# Designing a minibinder against SixA

The site on the phosphohistidine phosphatase SixA from Aquifex posed a problem of charge and water. Built mostly from loops, it mixed basic and acidic side chains with histidines and a few nonpolar patches. An 80-residue minibinder had to cover this surface while compensating the polar groups for the water they lost.

Target sequence: MFWVFLVRHGEAYPEEVDPQRPLTEKGRKDTEKIAKALKNFGVKPELIYTSPKLRAKQTAKIIANILGVEKIRETELLLPNTDPKETSKLIDGKNVVLCGHLPNLARLFSLLYLSEDNERRVNLSTSGALVLKWKDFWVLELLLEPSVL

Starting binder: MSKISAPAEFASLKEAIDEMAYEEATREPYTVTLVDGSKVEAVLFRYKNGTSAIALEYEGKFYAVVAEPGEEFTGVDLYR

Backbone model:
Amino acid sequence: MFWVFLVRHGEAYPEEVDPQRPLTEKGRKDTEKIAKALKNFGVKPELIYTSPKLRAKQTAKIIANILGVEKIRETELLLPNTDPKETSKLIDGKNVVLCGHLPNLARLFSLLYLSEDNERRVNLSTSGALVLKWKDFWVLELLLEPSVL
Amino acid sequence: MSKISAPAEFASLKEAIDEMAYEEATREPYTVTLVDGSKVEAVLFRYKNGTSAIALEYEGKFYAVVAEPGEEFTGVDLYR
């Protein structure tokens, strides 16, 4: 039995404001709200995977600091257009955070929770999180949105 | 096994475009035909790994769709 935490990066500046697209103040605050909610959930991840994009790395760092997770690893398997079957290779029985982007995270959720042939439109706000548990099958335990925290 | 993803919904067209504009992807105007026959203007992205994506607005909502290498955006279903 283990948990996977799918986290979309926080709100980031538009490309024309800053090509690196760092988190906005709102993006940081919303990510802190989500990280505190994840801490209160009471399952500590062993590591955090993040896409190499600055907005995802900054989101991952905030979560790591609040949850007390020491290991953060960058991977291109969490980029927006990555095939979710490839992304699923990061799931190996450890409690893990996957910090990334749409559409990849929504497609990964569909692959795990629904099935390969049932990919569906799934909405997830910036800083939003899907908390999945594996025990003989996938269970969606929480959908966290910063707007309701 | 879908070769064209289900749509991802964004808060704005700008957000969708900014999300898909990475790895120095090329971008160009594109007209996509939806399953209902509607022709919708989109932004087409092509990536080094051969995948492609479109970002579009339709009926006041904003979407991105990804296609596997070698696939075309034909019969796109935004309500899938």

All structures and outcomes were computed, not measured, with changes in binding reflecting a structure prediction model's assessment of each interface. Each candidate was built on the current lead and compared with it.

## A55V

The calculation was indifferent to A55V, and the starting design remained the current lead. Neither alanine nor the larger valine at this strand position made steady contact with the target, which probably explained the tolerance.

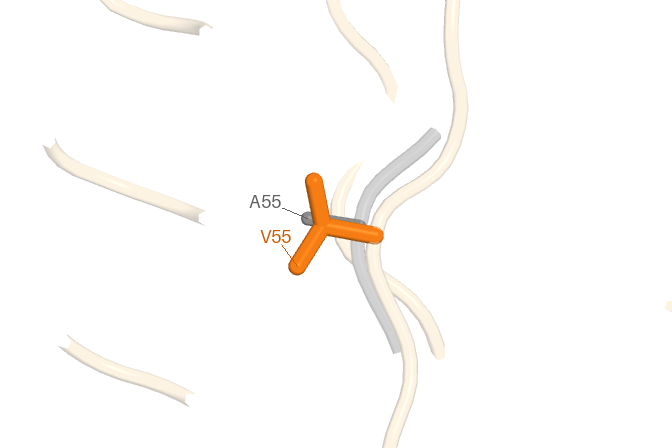
A55V, with the old side chain gray and the new one orange; target residues, blue in these close-ups, are too distant to appear. Dashes in these pictures mark polar contacts in a single prediction; the discussion ignores those that don't recur across predictions.

## K14Q+T51S+Y58H

K14Q+T51S+Y58H was favored by the calculation and became the current lead. In the binder's helix, Gln14 only grazed target Glu16, with which lysine had formed a salt bridge. On a strand, Ser51 preserved threonine's hydroxyl and its hydrogen bond to target Asn81, while position 58 still had no steady contact. Binder Glu19 also gained a salt bridge to target Arg21. No single swap could be credited.

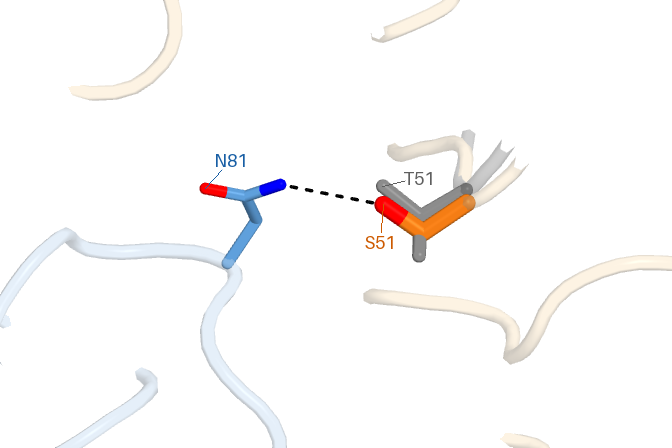
T51S beside target Asn81.

## S5L+Y47R

S5L+Y47R was predicted to be severely damaging, and the model could no longer place the binder reliably. The binder's loop residue Ser5 had rested against target Arg107, and its strand residue Tyr47 against target Asn81. Either a bulkier loop residue or a new positive charge near this basic site could have been responsible.

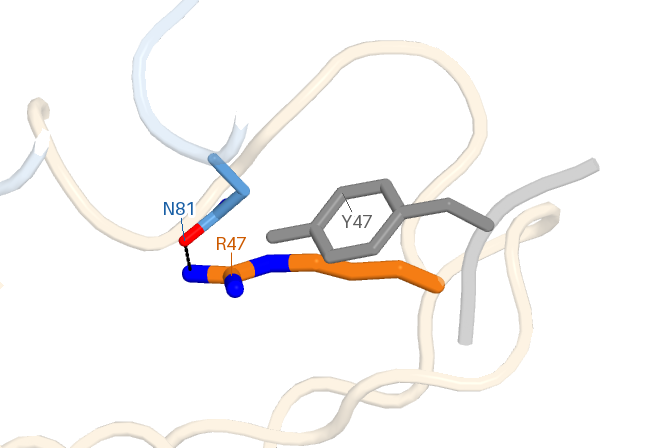
Y47R beside target Asn81.

## E19Y

The calculation strongly disfavored E19Y, finding no dependable binding arrangement. From the binder's helix, Glu19 had hydrogen-bonded to target His9 and His101 and formed salt bridges with target Arg21 and Arg55. A carboxylate suits such a cluster of donors and positive charges, and a large neutral ring presumably could not replace it.

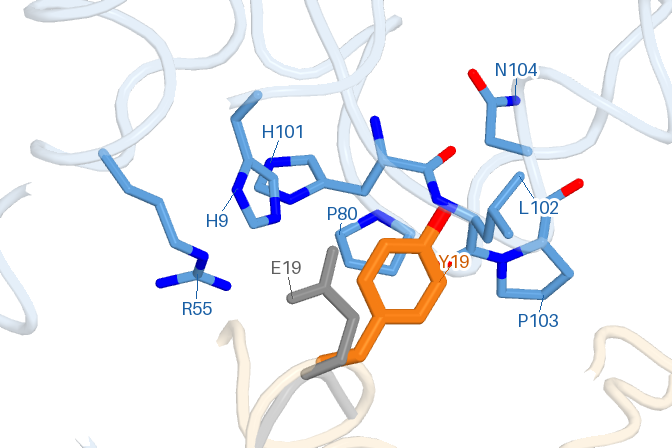
E19Y overlaid on the earlier pose, with target residues including His9, Arg55 and His101.

## A21E

A21E was predicted to be damaging. The binder's loop alanine had only brushed target Glu15, whereas glutamate brought a like charge close to it. Binder Arg27 also lost its salt bridge to that residue, a possible cause of the setback that a new bridge from binder Arg80 to target Glu119 did not offset.

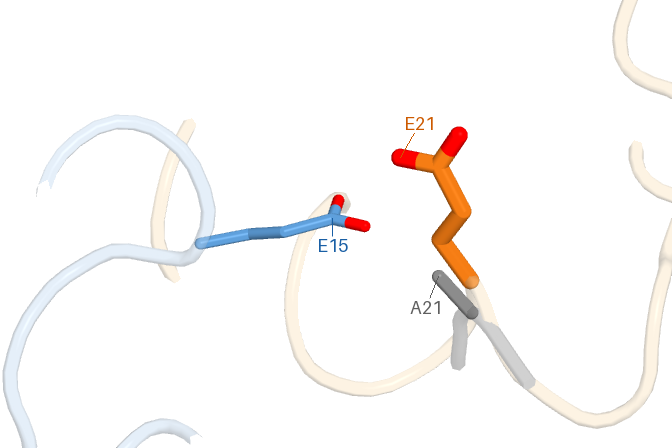
A21E beside target Glu15.

## Y47A+L78H

Y47A+L78H was heavily disfavored by the calculation, leaving the binder's placement uncertain. Alanine removed the ring that had lain against target Asn81. Histidine replaced a loop leucine whose backbone had hydrogen-bonded to target Arg121. The two effects could not be separated.

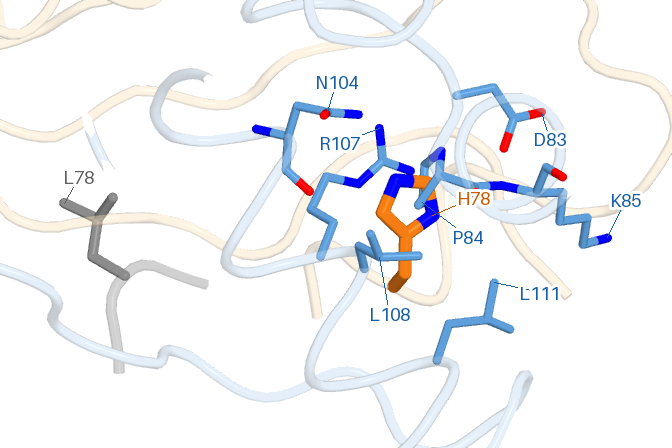
L78H overlaid on the earlier pose, with target residues including Asp83, Asn104 and Arg107.

## V66K

A large predicted loss followed V66K. On a binder strand, Val66 had nestled against target Asn81 and Pro103. Lysine kept the first contact, lost the second and put its charge near target Arg107. Binder Met20 also slipped off target Pro80. Despite new salt bridges elsewhere, a long cation seemed a poor substitute for compact nonpolar packing.

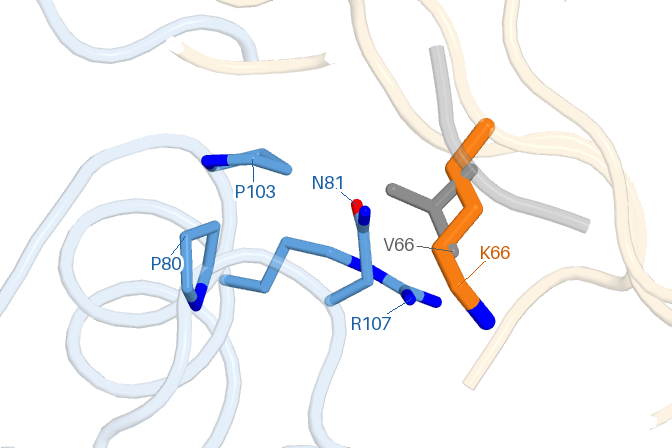
V66K among target Pro80, Asn81, Pro103 and Arg107.

## L78Y

L78Y was predicted to be highly damaging. The backbone hydrogen bond from this binder position to target Arg121 disappeared, as did the packing of binder Pro7 against the same arginine. Tyrosine has the same backbone groups as leucine, so its ring probably acted indirectly, by shifting the loop.

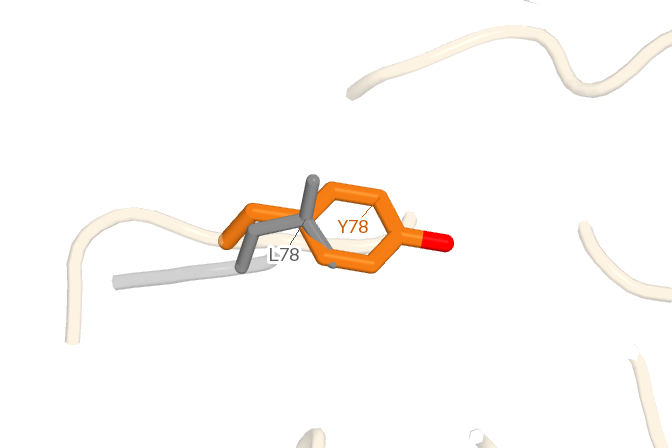
L78Y, with no target residue close enough to be drawn.

## A21D+A55V

The calculation favored A21D+A55V, making it the current lead. Binder Val55 again had no steady contact, and its earlier neutrality pointed tentatively to Asp21. Yet aspartate sat near target Glu15, just as the disfavored glutamate had, so charge alone could not explain both results. The shorter side chain may have shaped the loop differently: neighboring Tyr22 gained a backbone hydrogen bond to target Lys53, though it lost a hydrogen bond to target Asn81.

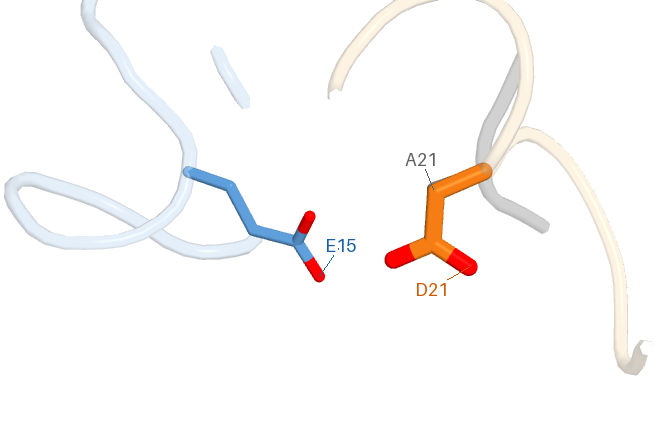
A21D beside target Glu15.

## A8Q+M20V

A8Q+M20V was strongly disfavored, and the calculation settled on no trustworthy complex. The binder's strand residue Ala8 and helix residue Met20 had both touched target Pro103. Glutamine added polar bulk, while valine shortened the reach and is less suited to helices. Either might have spoiled this nonpolar contact.

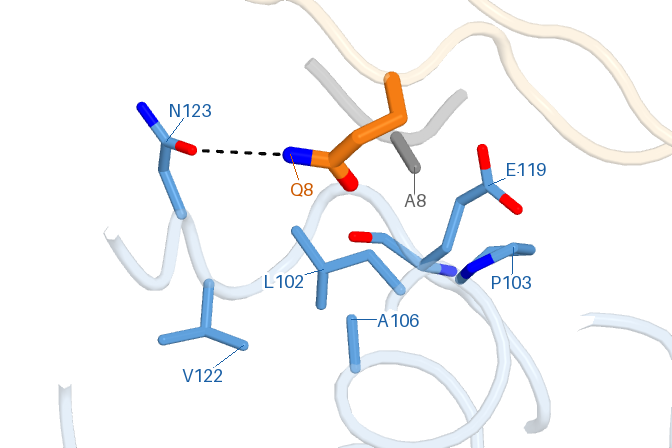
A8Q with target residues including Leu102, Pro103 and Asn123.

## E19M+L78H

E19M+L78H was predicted to do severe damage, with no reliable docking. Methionine roughly matched the length of binder Glu19 but lacked the carboxylate that had engaged the target's histidines and arginines. His78 again altered the binder loop that held target Arg121. Both positions had already proved sensitive, so the blame could not be assigned.

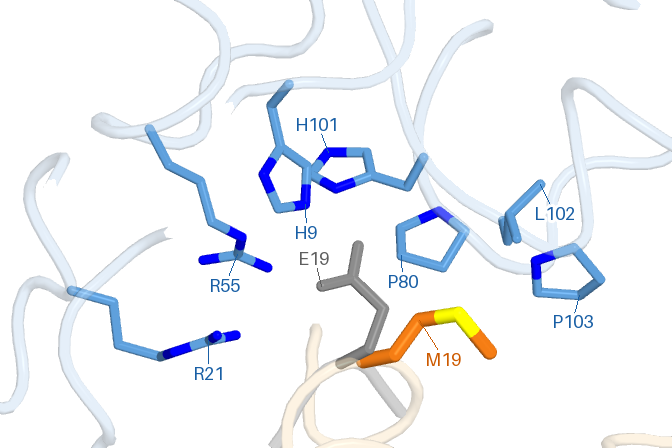
E19M overlaid on the earlier pose, with target residues including His9, Arg21, Arg55 and His101.

## D18W

The calculation weighed heavily against D18W. In the binder's helix, Asp18 had formed a salt bridge with target Arg21 and a hydrogen bond to the backbone of target Glu15. Tryptophan lost both and instead lay against target Pro14 and Arg21. The added nonpolar surface apparently did not repay the polar bonds.

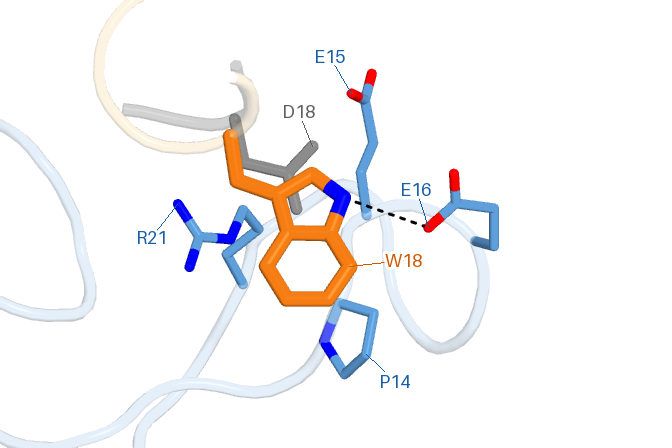
D18W among target Pro14, Glu15, Glu16 and Arg21.

## E15K+V66L+L78K

E15K+V66L+L78K was predicted to be very damaging, and the binder's position became unclear. Lys15 reversed the charge of a helix residue that had paired with target Arg8, making it a plausible culprit. However, Leu66 also enlarged a side chain fitted against target Asn81, Pro103 and Arg107, and Lys78 changed the loop bonded to target Arg121.

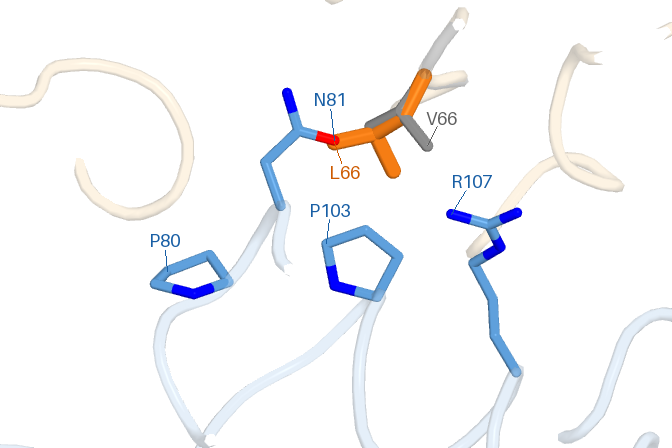
V66L overlaid on the earlier pose, with target Pro80, Asn81, Pro103 and Arg107.

## Y22D

Y22D was predicted to be advantageous and became the current lead. This binder loop tyrosine had lain across target Leu79, Pro80 and Asn81, with a backbone hydrogen bond to target Lys53. Aspartate traded those contacts for a salt bridge with Lys53, while binder Tyr47 regained its packing against Asn81. Pairing with the lysine appeared to be worth more than the ring's broad coverage.

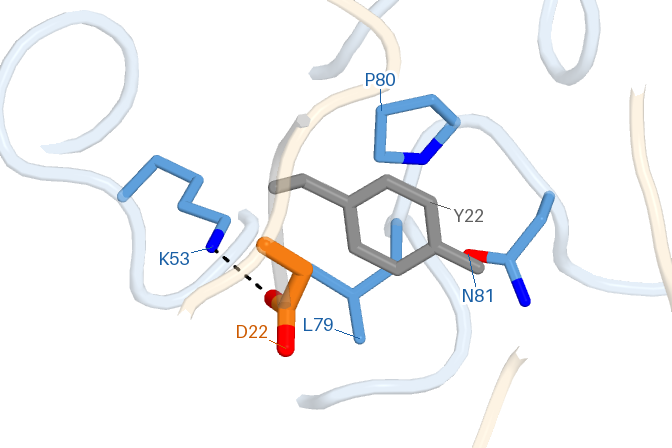
Y22D beside target Lys53, Leu79, Pro80 and Asn81.

## P7V+E19Q+E68L

P7V+E19Q+E68L was sharply disfavored by the calculation, which produced no convincing placement. The binder's loop residue Pro7 had packed against target Arg121, and Glu68, also in a loop, had paired with target Arg107. Gln19 retained glutamate's shape and could still hydrogen-bond, but could not form salt bridges with target Arg21 and Arg55. The loss fitted a need for negative charge, although no swap was isolated.

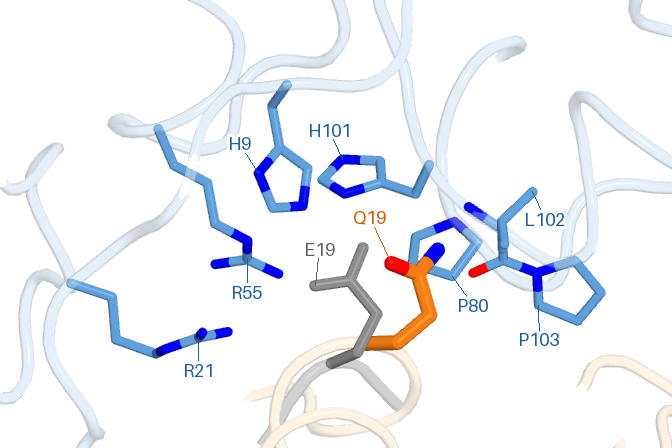
E19Q overlaid on the earlier pose, with target residues including His9, Arg21, Arg55 and His101.

## Y47W+N49S

Y47W+N49S was predicted to be seriously damaging. Binder Trp47 still packed against target Asn81, and loop residue Ser49 only skimmed it, as asparagine had. Binder Glu19 switched a salt bridge from target Arg21 to Arg8, hinting at a shifted fit, but the contacts did not explain so large a loss.

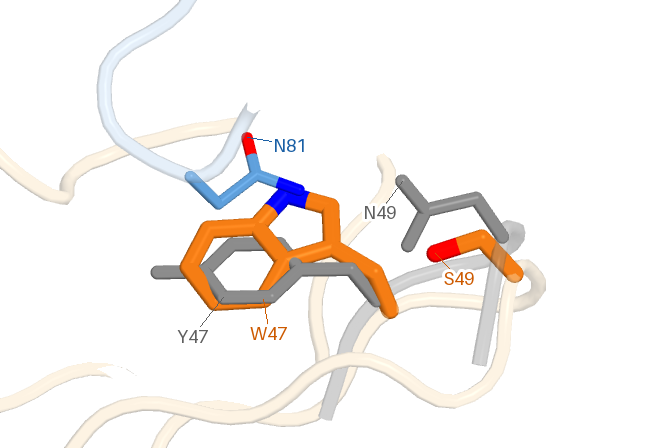
Y47W+N49S beside target Asn81.

## The resulting design

The best design carried K14Q+A21D+Y22D+T51S+A55V+Y58H. The calculation favored it far above the start and modelled its interface with confidence.

Final binder: MSKISAPAEFASLQEAIDEMDDEEATREPYTVTLVDGSKVEAVLFRYKNGSSAIVLEHEGKFYAVVAEPGEEFTGVDLYR

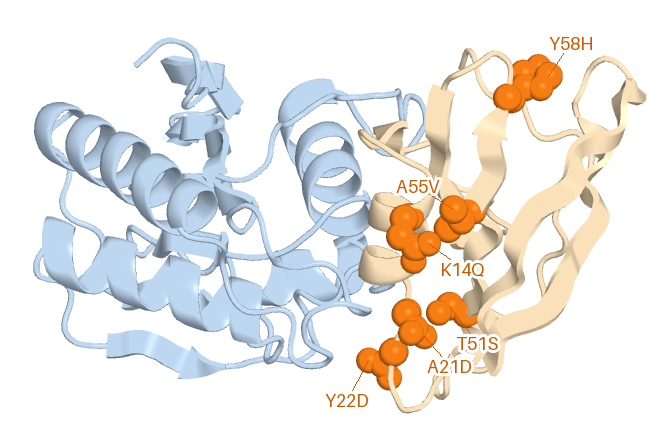
The final complex, with the target pale blue, the binder pale orange and side chains differing from the start as orange spheres.

## What SixA wanted from a binder

The predictions favored well-placed carboxylates. Binder Glu19 engaged target His9, His101, Arg21 and Arg55, and every candidate replacing it fared far worse. Binder Asp18 lay against target Arg21 and Glu15, and Asp22 paired with target Lys53. Binder Glu15 and Glu68 paired with target Arg8 and Arg107, respectively, though neither was tested alone. At binder position 21, aspartate appeared preferable to glutamate.

Around these charges, the predictions favored retaining nonpolar Ala8, Met20 and Val66 against target Pro103, Tyr47 and a hydroxyl at position 51 beside target Asn81, and Pro7 and Leu78 at target Arg121. Several of these preferences rested only on combined swaps. The changes most clearly disfavored were large aromatic rings at binder positions 18, 19 and 78, and a positive charge at position 66, close to target Arg107.